The target was a DUF2285 domain-containing protein from Pseudomonadota.

Target sequence: MLRPRLDAPIADEPPNSDQLTDYDEVHVIHYVILLDAERDRVAWEDVAREALLIDPDREPARARRAYETHLARARWMANSGWQQMLRAGGVNDLRRHAPD

Starting nanobody, numbered sequentially along the chain: QVQLQESGGGLVAAGGSLRLSCAASGNSVKLLMMGWYRQAPGKERELVASILGGAMKYYADSVKGRFTISRDNAKNTVYLAMASLKPEDTAVYYCAALADPEKVGGFRNPDAVDYWGQGTQVTVSS

Structure prediction before any mutation:
């Protein structure tokens, strides 16, 4: 498994796939933040600014799209991807990060 | 240091229900993941369920559909609602917690766990 990093580069949209991607493994903590913020009813603008690093006052369309696509991916992670990640996280992830 | 305190174990008839609780106390270490392991006599400790953050849940195949993990809003307490209990669910149930984000994907391995509870016995009579 790739290590999650809060400082990893954030795309405007996550990959759209029915399978777990490298982007998802690196951004699992961002997905946690998105899901928790939704539960806590945090405004989408604050999430985009602070977690996705896109200023909704300057780039509202870009910020809204990044929020919506990442939140949709986070929900997929919670329903499917996270289970896949834990089932696969032993052997194959170690092989992909061998020099660490 | 974080301490984890389990409660809610006991003896229950097959088909019955129990609700386990685990409260974290101590220093202000942020716990990213909390979960439940179990260990039956003569068996290895196995991950039963975990919750990452407030919503990202994992269940072992043997309990999926019967057990529900949840966490309070402050994320200091984790719960395991156990329904349709079977004699095979008889075990000591351990609360487990993880603070290190780099270990998140390895939480199925007990060596990744940062903090353990003392365990609570669940016995399901046939």
């Amino acid at each position: 498994m790739l290590r999650p990093r809060l400082d990893a580069p954030i795309a405007d949209e996550p990959p759209n796939s029915d399978q777990l991607t490298d982007y998802d493994e690196v951004h699992v903590i961002h997905y946690v933040i998105l899901l928790d913020a939704e539960r806590d009813r945090v405004a989408w603008e604050d999430v985009a600014r602070e977690a996705l690093l896109i200023d909704p006052d300057r780039e509202p369309a870009r910020a809204r799209r990044a929020y919506e696509t990442h939140l949709a991916r986070a929900r997929w992670m919670a329903n499917s991807g996270w289970q896949q990640m834990l089932r696969a996280g032993g052997v194959n992830d170690l092989r992909r990060h061998a020099p660490d | 240091q974080v301490q984890l305190q389990e409660s809610g174990g006991g003896l229950v008839a097959a088909g019955g229900s129990l609700r386990l609780s685990c409260a974290a106390s101590g220093n202000s270490v942020k716990l990213l993941m909390m979960g439940w392991y179990r260990q039956a006599p003569g068996k290895e400790r196995e991950l039963v369920a975990s919750i990452l953050g407030g919503a990202m849940k994992y269940y072992a195949d043997s309990v999926k559909g019967r057990f529900t993990i949840s966490r309070d809003n402050a994320k200091n307490t984790v719960y395991l609602a156990m329904a349709s209990l079977k004699p095979e669910d008889t075990a000591v149930y351990y609360c487990a917690a993880l603070a290190d984000p780099e270990k998140v994907g390895g939480f199925r391995n007990p060596d990744a766990v940062d903090y353990w509870g003392q365990g609570t016995q669940v016995t399901v009579s046939s």

Every structure and every effect on binding described here was computed, not measured.

The first mutant combined L32W in the binder's CDR1 with P101E in CDR3. L32 had no steady target contact, and P101 only grazed the target's P4. The pair was predicted to raise affinity and became the working design. W32 lay against target I29, V32 and I33, while E101 reached L6 and I29. Covering this hydrophobic patch probably helped, though neither substitution was tested alone.

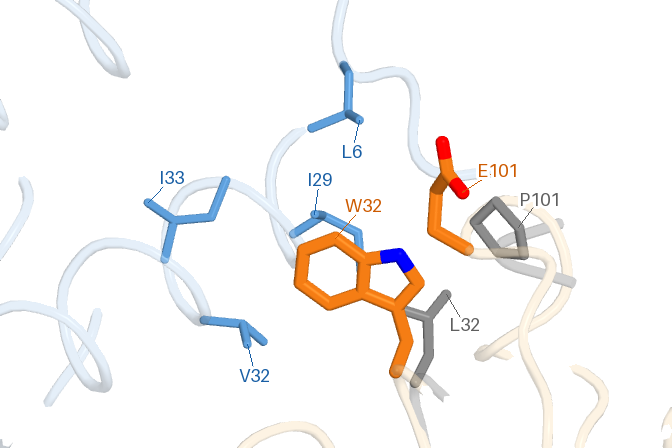
P101E and L32W with target L6, I29, V32 and I33, with old side chains gray, new ones orange and target residues blue. Here and below, any dashes link polar atoms that lie close in one sampled model; some don't hold up in repeat predictions, and the text doesn't count them.

Next came K57L in CDR2 and G106Q in CDR3. K57 hydrogen-bonded through its backbone to target Q83, and G106 brushed M1. Of the two designs, the mutant was the better predicted binder, and both substitutions were kept. L57 retained the backbone bond and Q106 only skimmed M1 and G89, so the contacts did not explain the gain.

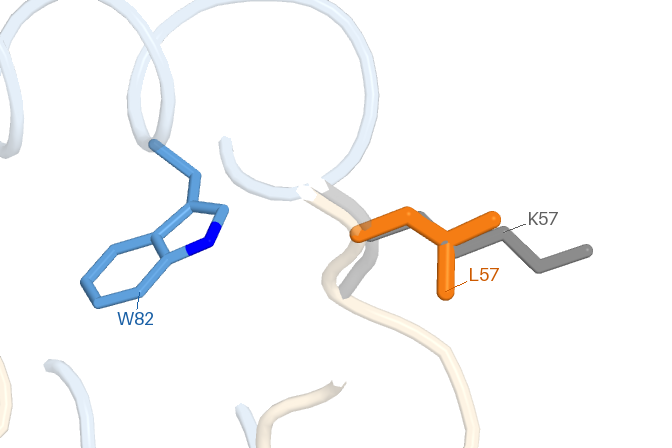
K57L beside target W82.

E102F and N109I both altered CDR3, where E102 formed a salt bridge with target R3 and N109 had no lasting contact. With these substitutions, predicted affinity slipped. F102 rested on target P4, I109 found no partner, and the binder's E101 left L6. Giving up the charge pair was a plausible cause.

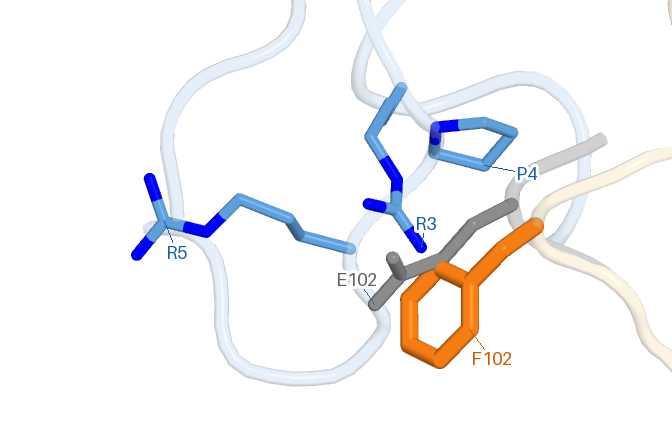
E102F with target R3, P4 and R5.

G105L replaced a CDR3 glycine that lightly touched target M1, W82, M85, L86 and G89. Modelled affinity moved upward, and the substitution joined the working design. L105 nestled among M1, P4, E25, W82 and M85, and the binder's Y58 gained contact with R87. Leucine apparently filled a largely nonpolar hollow that glycine had left empty.

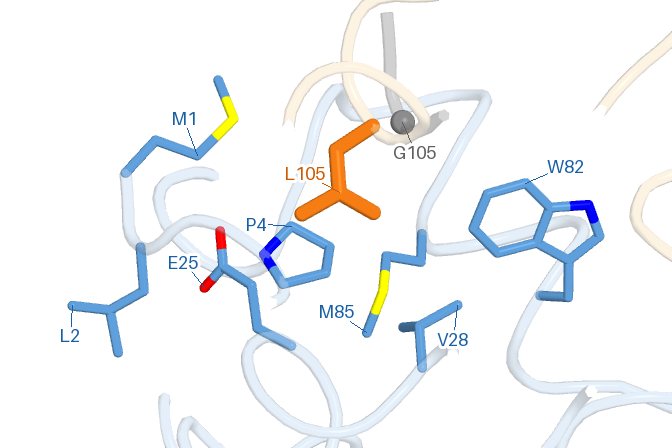
G105L among target M1, L2, P4, E25, V28, W82 and M85.

G54L and Y58K were paired in CDR2. The G54 backbone hydrogen-bonded to target D36, while Y58 lay across Q83, L86 and R87. The computed effect on binding was strongly negative. L54 kept its bond and added contact with R39, but K58 held only L86. The binder also lost its Y59 backbone bond to Q83 and its D61 salt bridge to R87, which cast suspicion on the lysine.

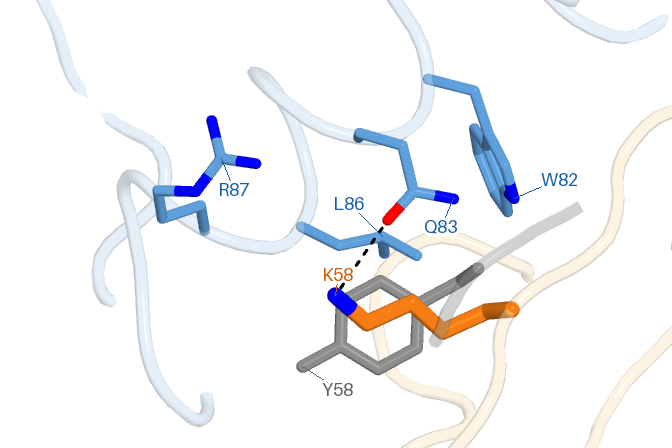
Y58K with target W82, Q83, L86 and R87.

S50F and G53Q enlarged two CDR2 residues, the serine just reaching target L86 and the glycine just reaching V32 and D36. This mutant was predicted to be far less able to bind. It could not be placed on the target with confidence, so no new contacts could be read. Crowding at either site was a possible cause.

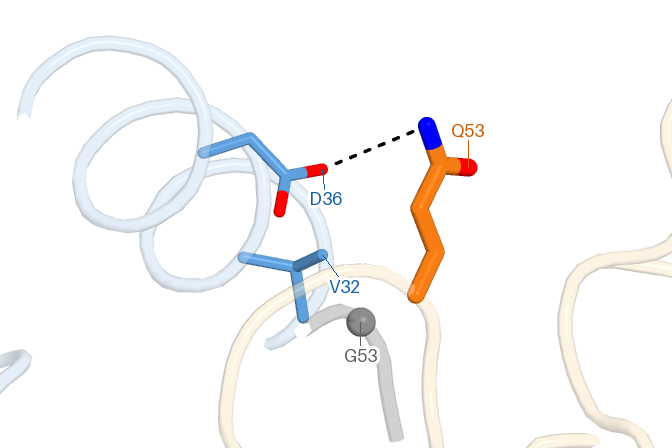
G53Q near target V32 and D36.

The CDR3 substitutions E102D and R108N followed. E102 paired with target R3, and R108 lay against L86 and R87, hydrogen-bonding to the R87 backbone. The predictions left affinity lower. D102 preserved the salt bridge, whereas N108 made only a hydrogen bond to the L86 backbone, and the binder's V104 lost W82. The missing reach of arginine seemed the likelier cause, though it was not isolated.

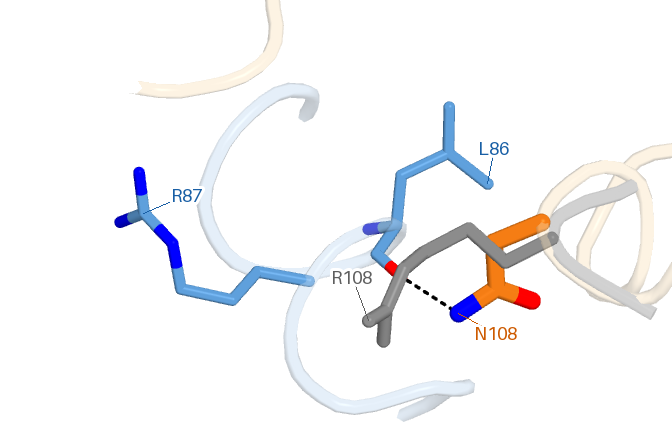
R108N with target L86 and R87.

G54S changed the CDR2 glycine whose backbone bonded to target D36. Neither the mutant nor the working design was clearly the better predicted binder, so glycine stayed. S54 kept that bond, added another to D36 and touched R39. These polar contacts may merely have replaced ones with water.

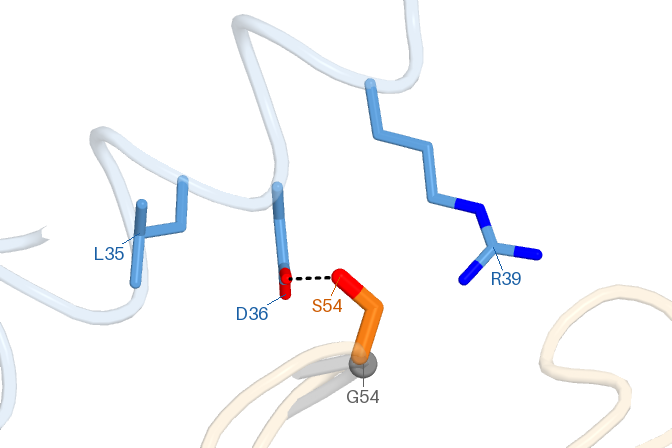
G54S with target L35, D36 and R39.

G53K altered the neighboring glycine, which sat at the fringe of target V32 and D36. Here, modelled affinity fell. K53 pressed on V32 without forming a salt bridge to D36, and the binder's W32 lost its own contact with target V32. As the earlier glutamine mutant had suggested, there was probably little room for a long side chain.

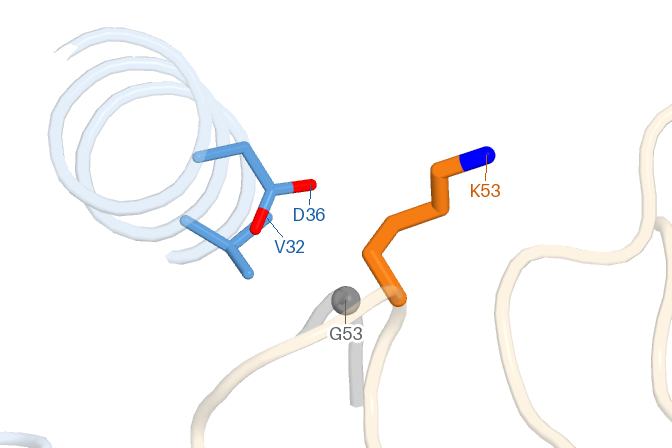
G53K near target V32 and D36.

Y58K was then made alone, removing the CDR2 ring that spanned target Q83, L86 and R87. Predicted affinity moved sharply downward. Again K58 held only L86, and the binder lost the contacts from Y59 to Q83, D61 to R87 and M56 to L35. This substitution was enough to account for the earlier drop with G54L, probably by trading a broad ring for a positive charge near R87.

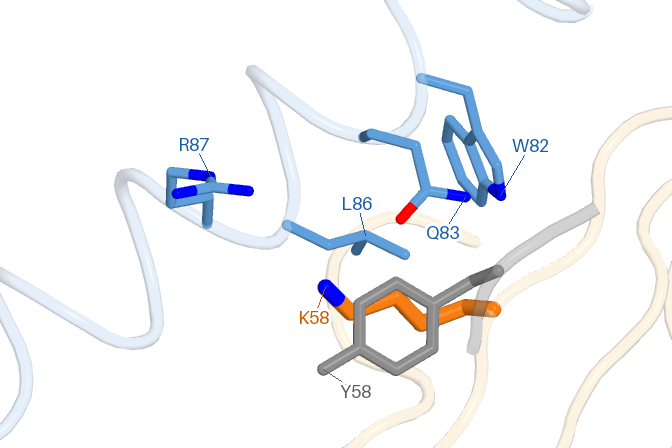
Y58K alone, with target W82, Q83, L86 and R87.

Another mutant joined L52F in CDR2 to E101V in CDR3. L52 contacted target V32 and W82, and E101 contacted L6 and I29. The computed effect was about neutral, and neither was kept. F52 spread onto V28 and I29, while V101 held I29 but lost L6. A gain may have offset a loss, or both may have mattered little.

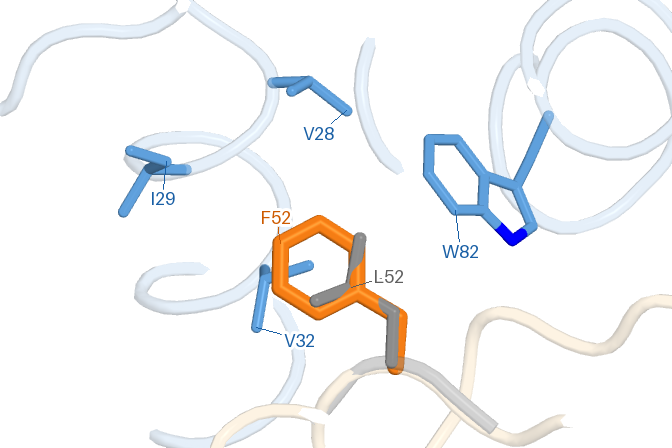
L52F with target V28, I29, V32 and W82.

A55R in CDR2 came with L105S in CDR3. A55 skirted target L35, D36, R39 and A78, while L105 occupied the hollow by M1, P4, E25, W82 and M85. The mutant was expected to be less able to bind. R55 made only glancing contacts, S105 retained just M85, and the binder's E102 lost R3. Emptying the hollow probably hurt, consistent with the earlier gain from G105L.

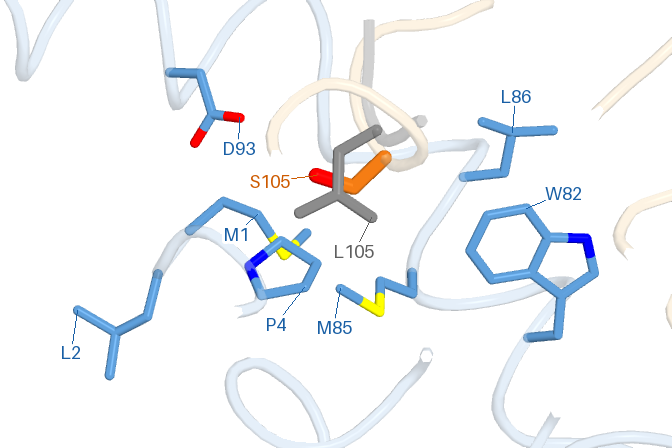
L105S with target M1, L2, P4, W82, M85, L86 and D93.

A55H changed only that CDR2 alanine, loosely set by target L35, D36, R39 and A78. It appeared to leave predicted affinity where it was, and was not adopted. H55 settled against L35, D36 and R39, but extra contact at this mostly charged edge seemed to be worth little.

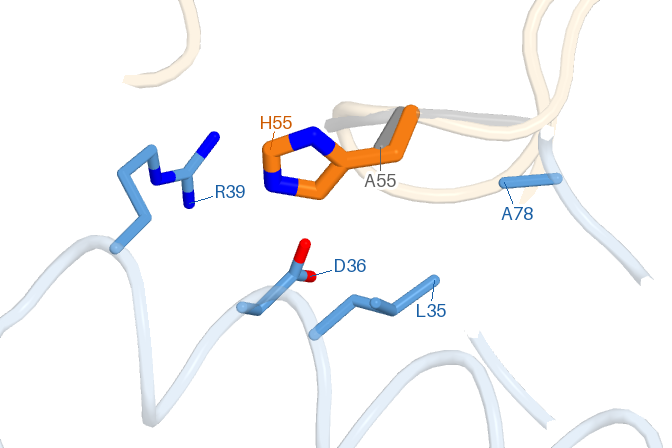
A55H with target L35, D36, R39 and A78.

L52H in CDR2 and E102G in CDR3 replaced the leucine on target V32 and W82 and the glutamate paired with R3. The working design was by far the better predicted binder. H52 kept only W82 and G102 hardly reached R3, although the binder's D100 took up a salt bridge there. Binder M56, Y58 and Y59 also shed contacts. A polar ring on a hydrophobic patch and a floppier CDR3 could each have contributed.

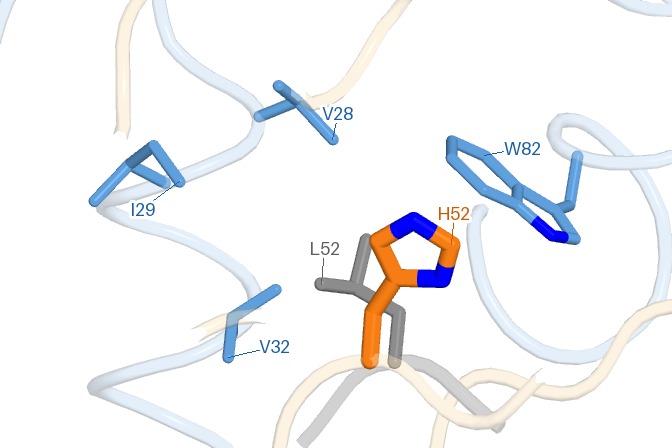
L52H with target V28, I29, V32 and W82.

Y58L put leucine in place of the CDR2 tyrosine lying over target Q83, L86 and R87. Computed affinity declined. Like lysine, L58 touched only L86, and the Y59 backbone bond to Q83 vanished. Binder V104 and R108 also lost their packing against W82 and L86, respectively. The milder drop suggested that the ring's breadth mattered and that lysine's charge had carried a further cost.

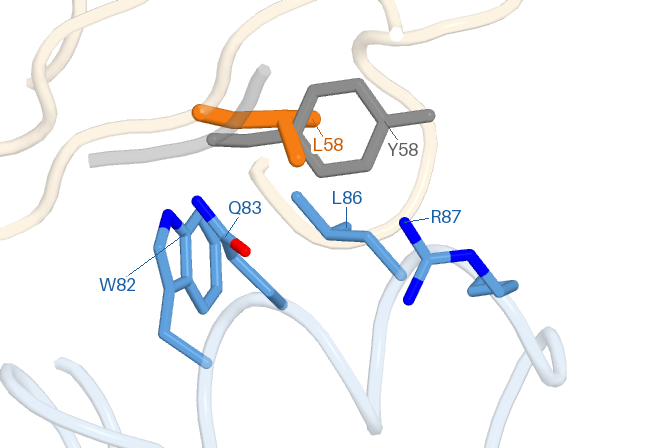
Y58L with target W82, Q83, L86 and R87.

Y59F in CDR2 was combined with E101Q in CDR3. Y59 bonded through its backbone to target Q83, and E101 rested on L6 and I29. Modelled affinity moved steeply downward. Both new residues kept those contacts, although binder V104 lost W82 and R108 lost packing against R87. The contacts did not explain so large a drop from such conservative substitutions.

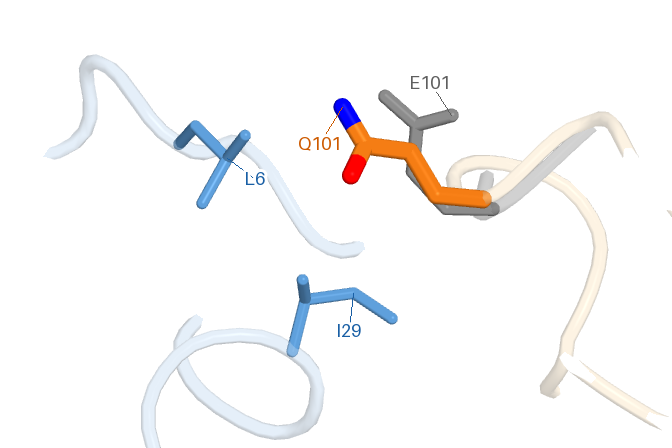
E101Q with target L6 and I29.

The best design overall carried L32W, K57L, P101E, G105L and G106Q. It had a confidently modelled interface and was predicted to bind far better than the starting nanobody.

Final sequence: QVQLQESGGGLVAAGGSLRLSCAASGNSVKLWMMGWYRQAPGKERELVASILGGAMLYYADSVKGRFTISRDNAKNTVYLAMASLKPEDTAVYYCAALADEEKVLQFRNPDAVDYWGQGTQVTVSS

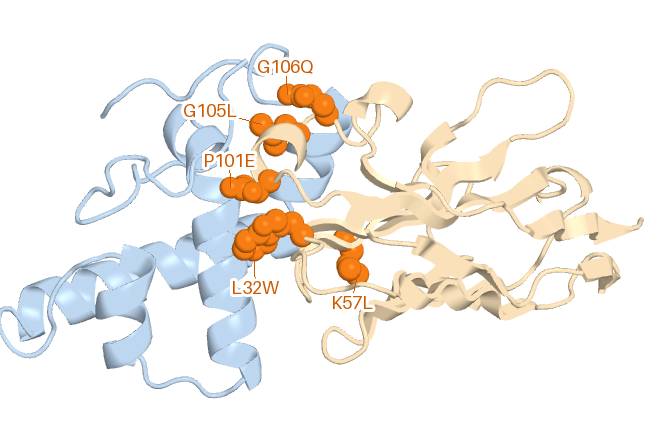
The final complex, target pale blue and binder pale orange, with side chains that differ from the start as orange spheres.

The predictions favored broad hydrophobic cover of the target's helices around I29, V32, W82, M85 and L86, supplied by binder W32, M33, L52, M56, Y58, V104 and L105. Single substitutions gave the clearest support to leucine at binder position 105, tyrosine at 58 and glycine at 53. Paired substitutions more tentatively supported a large aromatic at 32, a nonpolar residue at 52, an acid at 102 facing target R3, and arginine at 108 reaching L86 and R87. The binder's backbone bonds from G54 to D36 and Y59 to Q83, and its D61 salt bridge to R87, completed the modelled interface.

The predictions argued against long side chains at binder position 53, losing the ring at 58, especially to lysine, and a small residue at 105. They also disfavored making Y59F and E101Q together. Serine at 54 and histidine at 55 were tolerated, but their added contacts near target D36 and R39 brought no predicted gain.